Ranking mutations in a minibinder against NlaIV

The target was the bacterial type-2 restriction enzyme NlaIV: MKITAEQLYMKLVNDYKLVGQKGKISFTLKDITVEIETKDTVGNLIQEWIKAWMIAHSIEFGNPPNSQDFPDFLLDPDAQKTNLLEVKTFDYSKSANFDVANFMAYRRSVLAHPYRLDSNYLIIGYRMTGNSLEIADVWLKKVWEITGPSEDWPLKCQVKQGEVVNIRPVKWYNAERTTYKPFHSALEFVNAFDGTQRQWTRTERDTITSTWLRNVIKGYKAATGRDLT

The starting minibinder was: MKTKEELKKLELEDLIFEIFMKMDKAEELIERGNEEALKEAQKEVDEVRAIYDVAYEKDPNLDKSDAPEYLKEVEERLEKAREKLKRQ

Modelled complex:
Amino acid sequence: MKITAEQLYMKLVNDYKLVGQKGKISFTLKDITVEIETKDTVGNLIQEWIKAWMIAHSIEFGNPPNSQDFPDFLLDPDAQKTNLLEVKTFDYSKSANFDVANFMAYRRSVLAHPYRLDSNYLIIGYRMTGNSLEIADVWLKKVWEITGPSEDWPLKCQVKQGEVVNIRPVKWYNAERTTYKPFHSALEFVNAFDGTQRQWTRTERDTITSTWLRNVIKGYKAATGRDLT
Amino acid sequence: MKTKEELKKLELEDLIFEIFMKMDKAEELIERGNEEALKEAQKEVDEVRAIYDVAYEKDPNLDKSDAPEYLKEVEERLEKAREKLKRQ
């Protein structure tokens, strides 16, 4: 059956009751089984589990035309511009610190495909105790609902040696005491992104930066029929 | 394909949009990798070069952006795909 990202979320959380569930990670080669205690690949395993869960529940999905590309899943395999799903995971015992997207790649992606601003992020917070995995919480969010400003940048990013690398989340959950809150709209996020590329010395004066905001706003309207708000 | 004269009439932002749309299409065609797809990818890249030249005339800061490196990367991938196809 074809379902929306919101319906998928409700099935995972309300029907299947994924929050609070526990599992184990193990590897078997012939007769030797090792229970895995390292956290390095947990996110990939959870993503593979979500795929298997959708198959087991007869949920239809497709892959993008390019296996390297956005999104992780097409929940409508016949409509590549709508119902897009990304899966993100993070260690709930720490602050959320996953890579939302590479900044320069995202700049190019939304310029060419402005409808990707409407993509859905299924976010899974996990805990590891030894080899035991627990699903601490699950969210469905838009990019602007998990991103926000930082002290030094209009859009919070990972910055290495003065170079912008990845867009990083602000804490969107249990955030009563945080200084920097998520954006309130897609337009607020896009303006912050534009402000960041105008602040970063590598991009501040380039022709992409000088044309990007108008192209994204115009392209979003053309692709979706709606104003970016 | 628009002529050079037609391209010169376009706004800079429209030229930039076309460059990125055509490069994205070229990458998709390169991924398919068959002879017809690679021929079409070359056509897209050639058109991008023409558009790039007009956009550069309007704003030389295009060379400071990630556009030249992206174009070079796509051209290199296209050449590698052609060599792979020759080997069957």
């Amino acid at each position: 059956m074809k379902i929306t990202a919101e319906q998928l979320y409700m099935k995972l959380v309300n029907d299947y009751k994924l929050v609070g569930q526990k599992g184990k990670i193990s590897f078997t080669l012939k007769d030797i089984t090792v229970e895995i205690e390292t956290k390095d690949t947990v996110g990939n395993l959870i993503q593979e589990w979500i795929k298997a869960w959708m198959i087991a529940h007869s949920i239809e999905f497709g892959n993008p035309p390019n296996s390297q590309d956005f999104p992780d899943f097409l929940l409508d395999p016949d409509a590549q511009k709508t119902n897009l799903l990304e899966v993100k995971t993070f260690d709930y015992s720490k602050s959320a610190n996953f890579d939302v997207a590479n900044f320069m790649a995202y700049r190019r992606s939304v310029l060419a495909h402005p409808y990707r601003l409407d993509s859905n992020y299924l976010i899974i917070g996990y805990r590891m105790t030894g080899n035991s995995l627990e699903i601490a919480d699950v969210w469905l969010k838009k990019v602007w609902e998990i991103t926000g400003p930082s002290e030094d940048w209009p859009l919070k990013c990972q910055v290495k040696q003065g170079e912008v690398v990845n867009i990083r989340p602000v804490k969107w959950y249990n955030a009563e005491r945080t200084t920097y809150k998520p954006f309130h709209s897609a337009l607020e996020f896009v303006n912050a992104f534009d402000g960041t590329q105008r602040q970063w010395t590598r991009t501040e004066r380039d022709t992409i930066t000088s044309t990007w905001l108008r192209n994204v706003i115009k392209g979003y309207k053309a692709a979706t029929g709606r104003d970016l708000t | 394909m628009k002529t050079k004269e037609e391209l010169k009439k376009l706004e800079l932002e429209d030229l930039i949009f076309e460059i990125f749309m055509k490069m994205d299409k070229a990458e998709e065609l390169i991924e398919r990798g068959n002879e017809e797809a690679l021929k079409e990818a070359q056509k897209e890249v050639d058109e991008v070069r023409a558009i790039y030249d007009v956009a550069y005339e309007k704003d030389p800061n295009l060379d400071k952006s990630d556009a030249p490196e992206y174009l070079k990367e796509v051209e290199e991938r296209l050449e590698k795909a052609r060599e792979k196809l020759k080997r069957q």

All structures and binding effects described here were computed, not measured.

The first step introduced Asp59Asn into the binder, and predicted affinity decreased sharply. In the starting design, this loop aspartate hydrogen-bonded to the target's Thr207 and rested against it. With asparagine, the binder could not be placed reliably on the target. Since the two side chains are similar in shape, the charge or hydrogen-bonding pattern of the carboxylate probably mattered. The starting design remained the baseline, the best variant so far and the one to which the next mutation was applied.

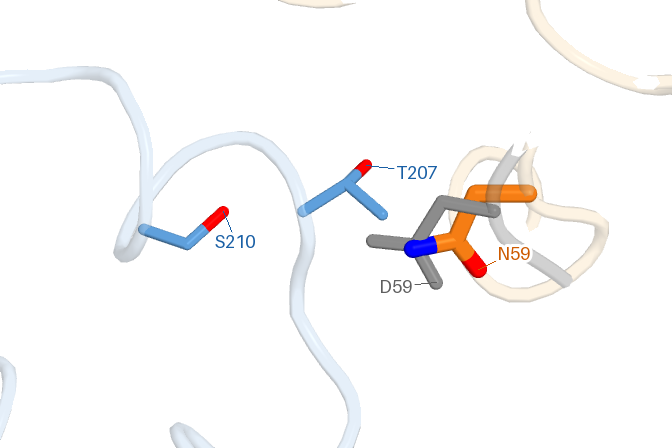
Asp59Asn beside target Thr207 and Ser210, with the old side chain in gray, the new one in orange and target residues in blue. In every panel, a dashed line is a polar contact in that particular model; the description keeps to bonds found in a majority of the models.

Phe20Arg, in the binder's second helix, was predicted to destabilize the complex severely. The phenyl ring had nestled among target Arg108, Leu111 and Ile208, whereas the arginine variant had no dependable binding geometry. A positive charge would plausibly be unwelcome beside two hydrophobic side chains and another arginine.

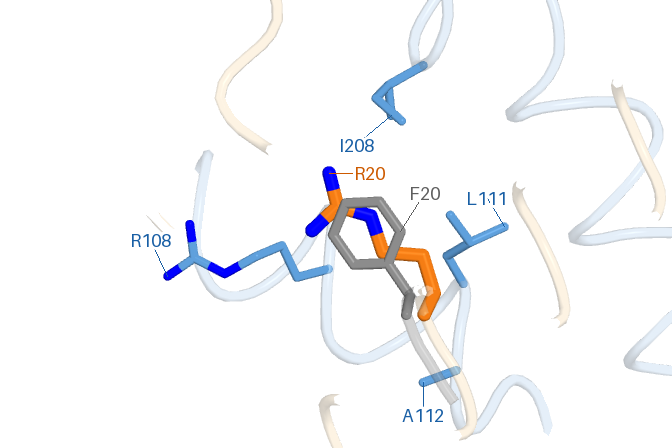
Phe20Arg with target Arg108, Leu111, Ala112 and Ile208.

For Asp59Leu, the predicted effect was strongly negative. Leucine is branched like aspartate, but its side chain cannot hydrogen-bond to target Thr207, and again no trustworthy arrangement of the complex emerged. Hydrophobic bulk was apparently no substitute for the polar contact.

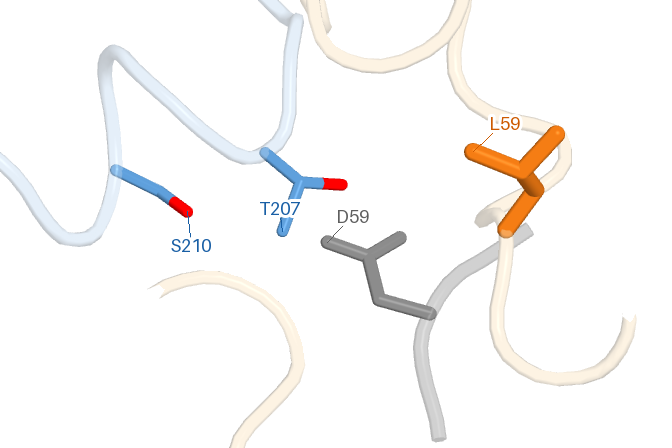
Asp59Leu with target Thr207 and Ser210.

With Asp66Glu, in the binder's fifth helix, predicted affinity increased. Glutamate preserved the salt bridge to target Arg107 and exchanged packing against Met104 for packing against Ile208, although it also approached the like charge of target Asp206. Elsewhere, binder Asn61 gained a hydrogen bond to the backbone of target Arg205. The longer side chain may have let the binder settle more comfortably while holding the charge pair. This variant became the baseline.

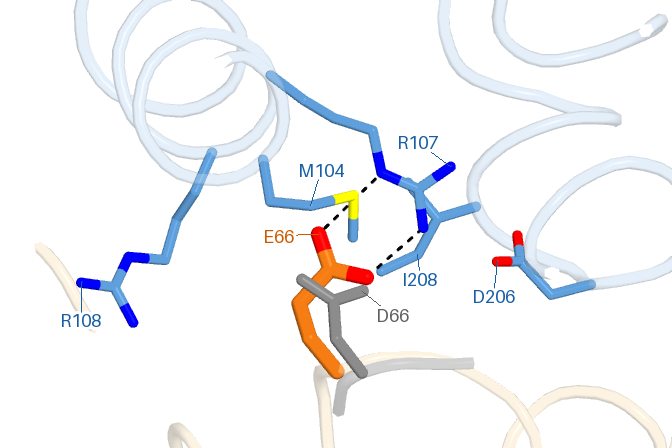
Asp66Glu with target Met104, Arg107, Arg108, Asp206 and Ile208.

Asp59Ala brought a large decrease in predicted affinity. A methyl group cannot supply the hydrogen bond to target Thr207, and the binder's placement was once more uncertain. Amide, bulky and small replacements had all fared badly, suggesting a need for the carboxylate itself.

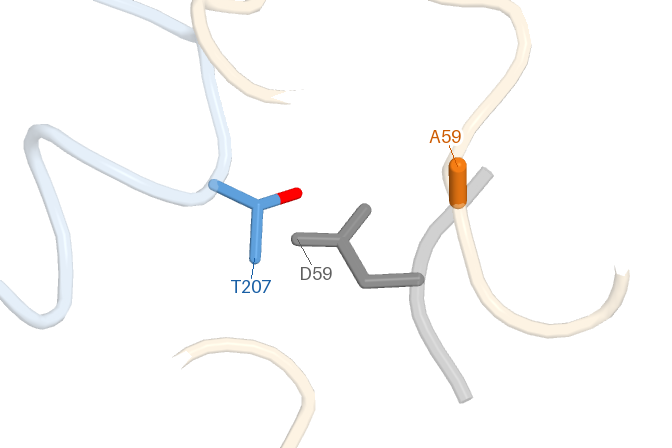
Asp59Ala with target Thr207.

The predicted effect of Lys64Arg, in the binder's fourth helix, was essentially neutral. Lysine only grazed target Asp206, and arginine merely brushed Arg202, Arg205 and Asp206. Neither made a substantial contact, which probably explains the indifference, and the baseline kept its lysine.

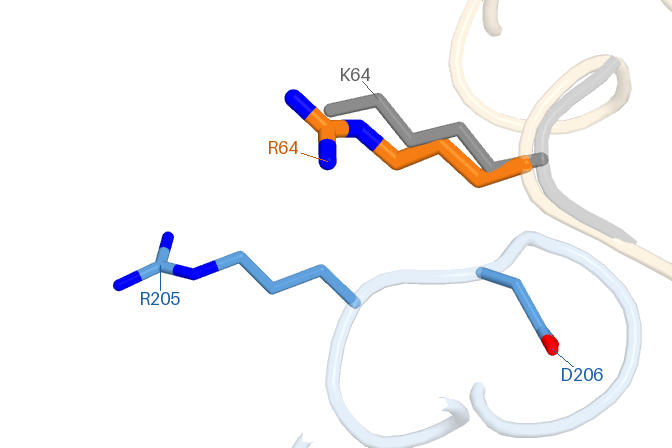
Lys64Arg with target Arg205 and Asp206.

Phe17Ser, in the second helix, was predicted to destabilize the complex greatly. The ring had lain against Asn215 on a target helix, which serine scarcely reached. Even a polar target residue offers surface to pack against, and losing that cover was the likely cost.

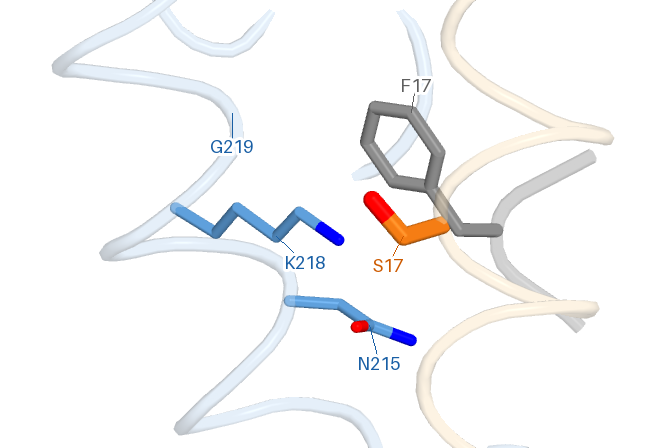
Phe17Ser with target Asn215, Lys218 and Gly219.

Predicted affinity decreased with Glu73Asp, in the fifth helix. The baseline glutamate formed a salt bridge with target Arg108, while aspartate made no lasting contact with the target. The charge was the same, so the side chain was presumably one methylene too short.

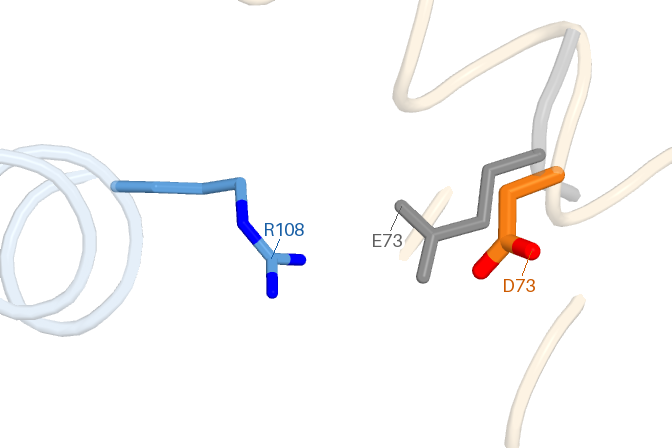
Glu73Asp with target Arg108.

At the same position, Glu73Trp had a negative predicted effect. Tryptophan gave up the salt bridge to target Arg108 and only skimmed Ser67 and Gln68. Binder Phe20 picked up target Ala112, but binder Asn61 lost its hydrogen bond to the target backbone. Together, the two mutations at position 73 suggested that both charge and reach were needed.

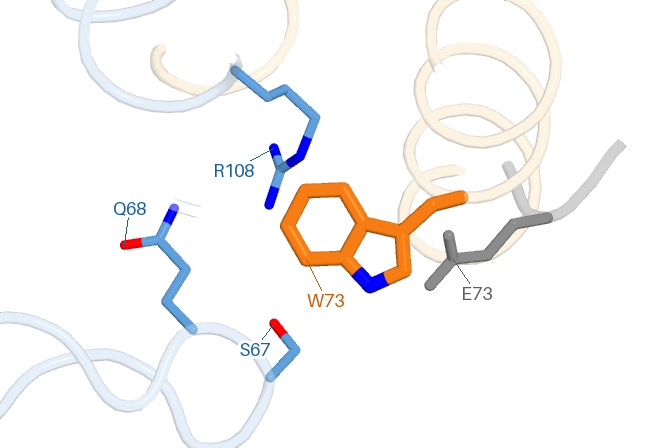
Glu73Trp with target Ser67, Gln68 and Arg108.

The next step, Phe20Met, decreased predicted affinity. Of the ring's target partners, Arg108, Leu111 and Ile208, methionine retained only Leu111. Binder Asp24 also stopped packing against target His113, and the hydrogen bond from binder Asn61 disappeared. The penalty was milder than with arginine, consistent with a site that prefers a hydrophobic side chain and is better filled by a broad ring.

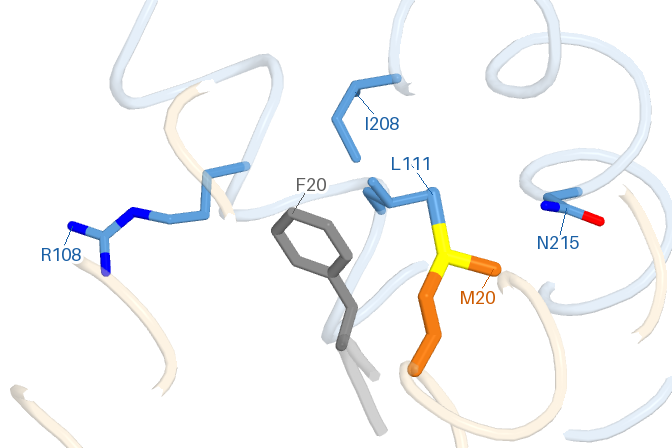
Phe20Met with target Arg108, Leu111, Ile208 and Asn215.

Glu31Tyr, farther along the second helix, was predicted to stabilize the complex greatly. Glutamate had leaned only on target Pro65. Tyrosine kept that contact, added Leu74 and Gln80, and hydrogen-bonded to the backbone of Pro77. A ring tipped with a hydroxyl seemed well suited to this mixture of nonpolar surface and exposed loop backbone.

Contacts shifted elsewhere too. Binder Phe20 moved from target Arg108 to Ala112, binder Met21 met target Pro114, and binder Asp24 gained a salt bridge to target Lys81, while binder Leu12 and Ile16 came away from target Thr207. The baseline now carried Asp66Glu + Glu31Tyr.

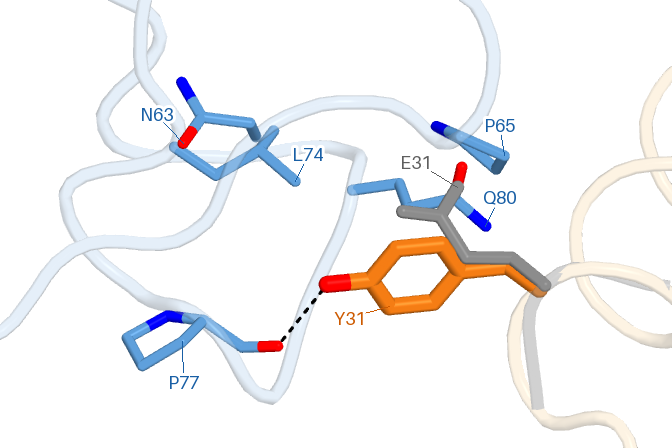
Glu31Tyr with target Asn63, Pro65, Leu74, Pro77 and Gln80.

Tyr70Leu, in the fifth helix, had a strongly negative predicted effect. Tyrosine had packed against target Arg108 and Ala112 and hydrogen-bonded to His113, whereas leucine reached only Arg108. The salt bridge from binder Glu73 and the contact of binder Met21 with target Pro114 were also lost. Renewed packing of binder Leu12 and Ile16 on target Thr207, and of binder Ser65 on target Asp206, did not compensate. The tyrosine may therefore have helped hold neighboring contacts in place.

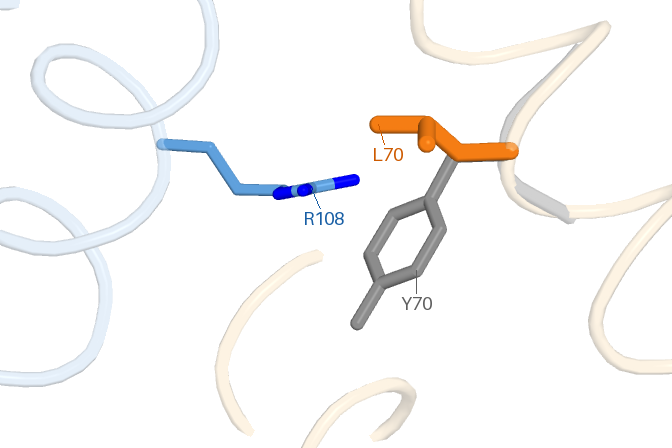
Tyr70Leu with target Arg108.

Asp24Gly, in the second helix, increased predicted affinity. Aspartate had formed a salt bridge with target Lys81 and both hydrogen-bonded to and packed against His113 and Tyr115. Glycine made only glancing contact with target Ala112 and His113. Binder Phe20 and Met21 also lost target Ala112, and binder Tyr70 lost its hydrogen bond to target His113.

In exchange, binder Glu28 gained packing and a backbone hydrogen bond with target Gln80, plus a hydrogen bond to Tyr115. Removing the aspartate may have made room for this neighbor, though the contacts alone did not explain the net gain. The mutation joined the baseline.

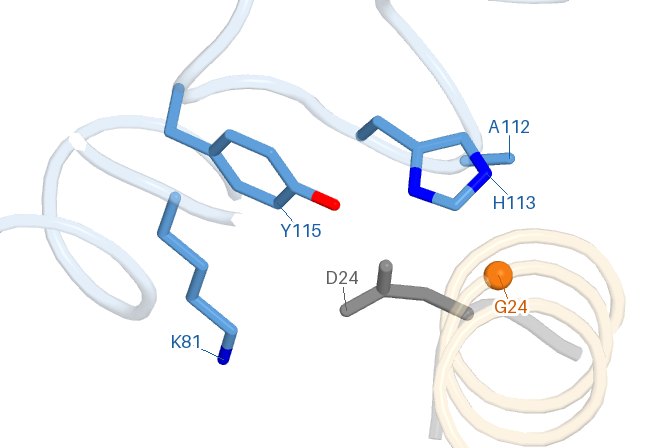
Asp24Gly with target Lys81, Ala112, His113 and Tyr115.

Thr3Ser left predicted affinity about the same. In this loop near the binder's N-terminus, neither side chain engaged the target persistently, and the mutation was not carried forward.

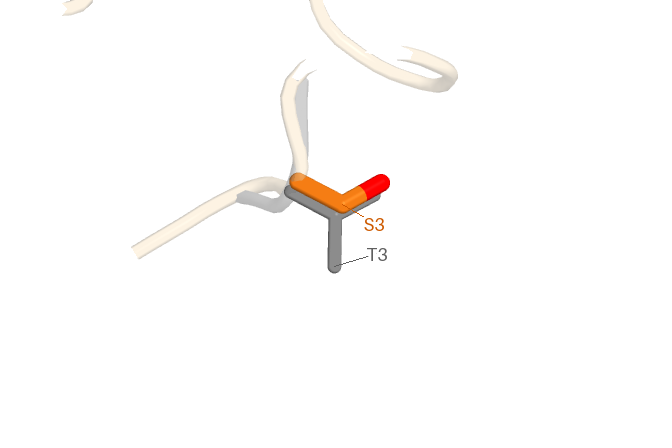
Thr3Ser, with no target residue near enough to be drawn.

For Glu28Ser, in the second helix, the predicted effect was roughly neutral. Serine kept the backbone hydrogen bond with target Gln80 but gave up the salt bridge to Lys81, the hydrogen bond to Tyr115 and the packing against Gln80 and Tyr115. The contacts did not explain why this cost so little, although polar interactions often barely repay the removal of water. The baseline retained glutamate.

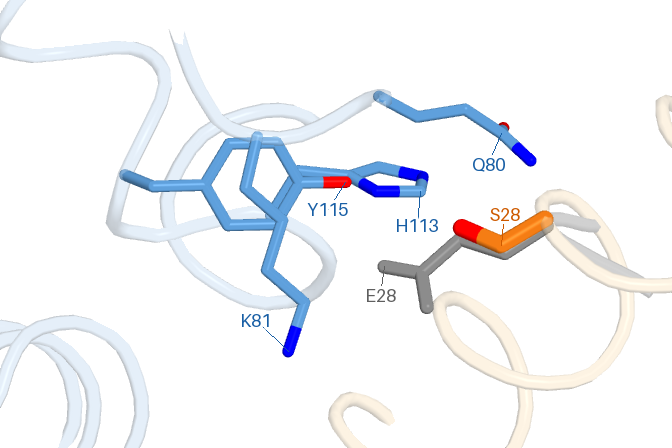
Glu28Ser with target Gln80, Lys81, His113 and Tyr115.

The best design overall combined Asp24Gly + Glu31Tyr + Asp66Glu, with a confidently modelled interface and a large increase in predicted affinity over the start. Its sequence was: MKTKEELKKLELEDLIFEIFMKMGKAEELIYRGNEEALKEAQKEVDEVRAIYDVAYEKDPNLDKSEAPEYLKEVEERLEKAREKLKRQ

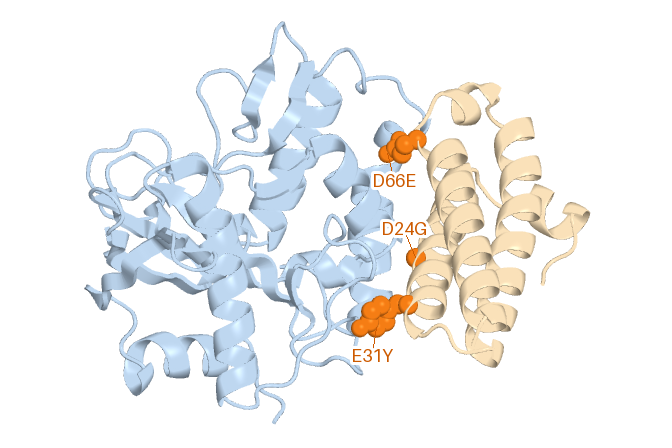
The whole final complex, with the target in pale blue, the binder in pale orange and the side chains that differ from the start as orange spheres.

Against this target, the predictions favored aromatic side chains spread along two binder helices: Phe17 against target Asn215, Lys218 and Gly219; Phe20 against Leu111 and Ile208; Tyr31 against Pro65, Leu74 and Gln80; and Tyr70 against Arg108 and Ala112. They also favored well-placed acids, with binder Asp59 hydrogen-bonding to target Thr207, and glutamate rather than aspartate at binder positions 66 and 73 to pair with target Arg107 and Arg108. Glycine was preferred to aspartate at binder position 24, while positions 3, 28 and 64 tolerated the one replacement tried at each. The predictions argued against replacing Asp59, trading the interface rings for nonaromatic side chains, putting a positive charge at position 20, and shortening or removing the acid at position 73.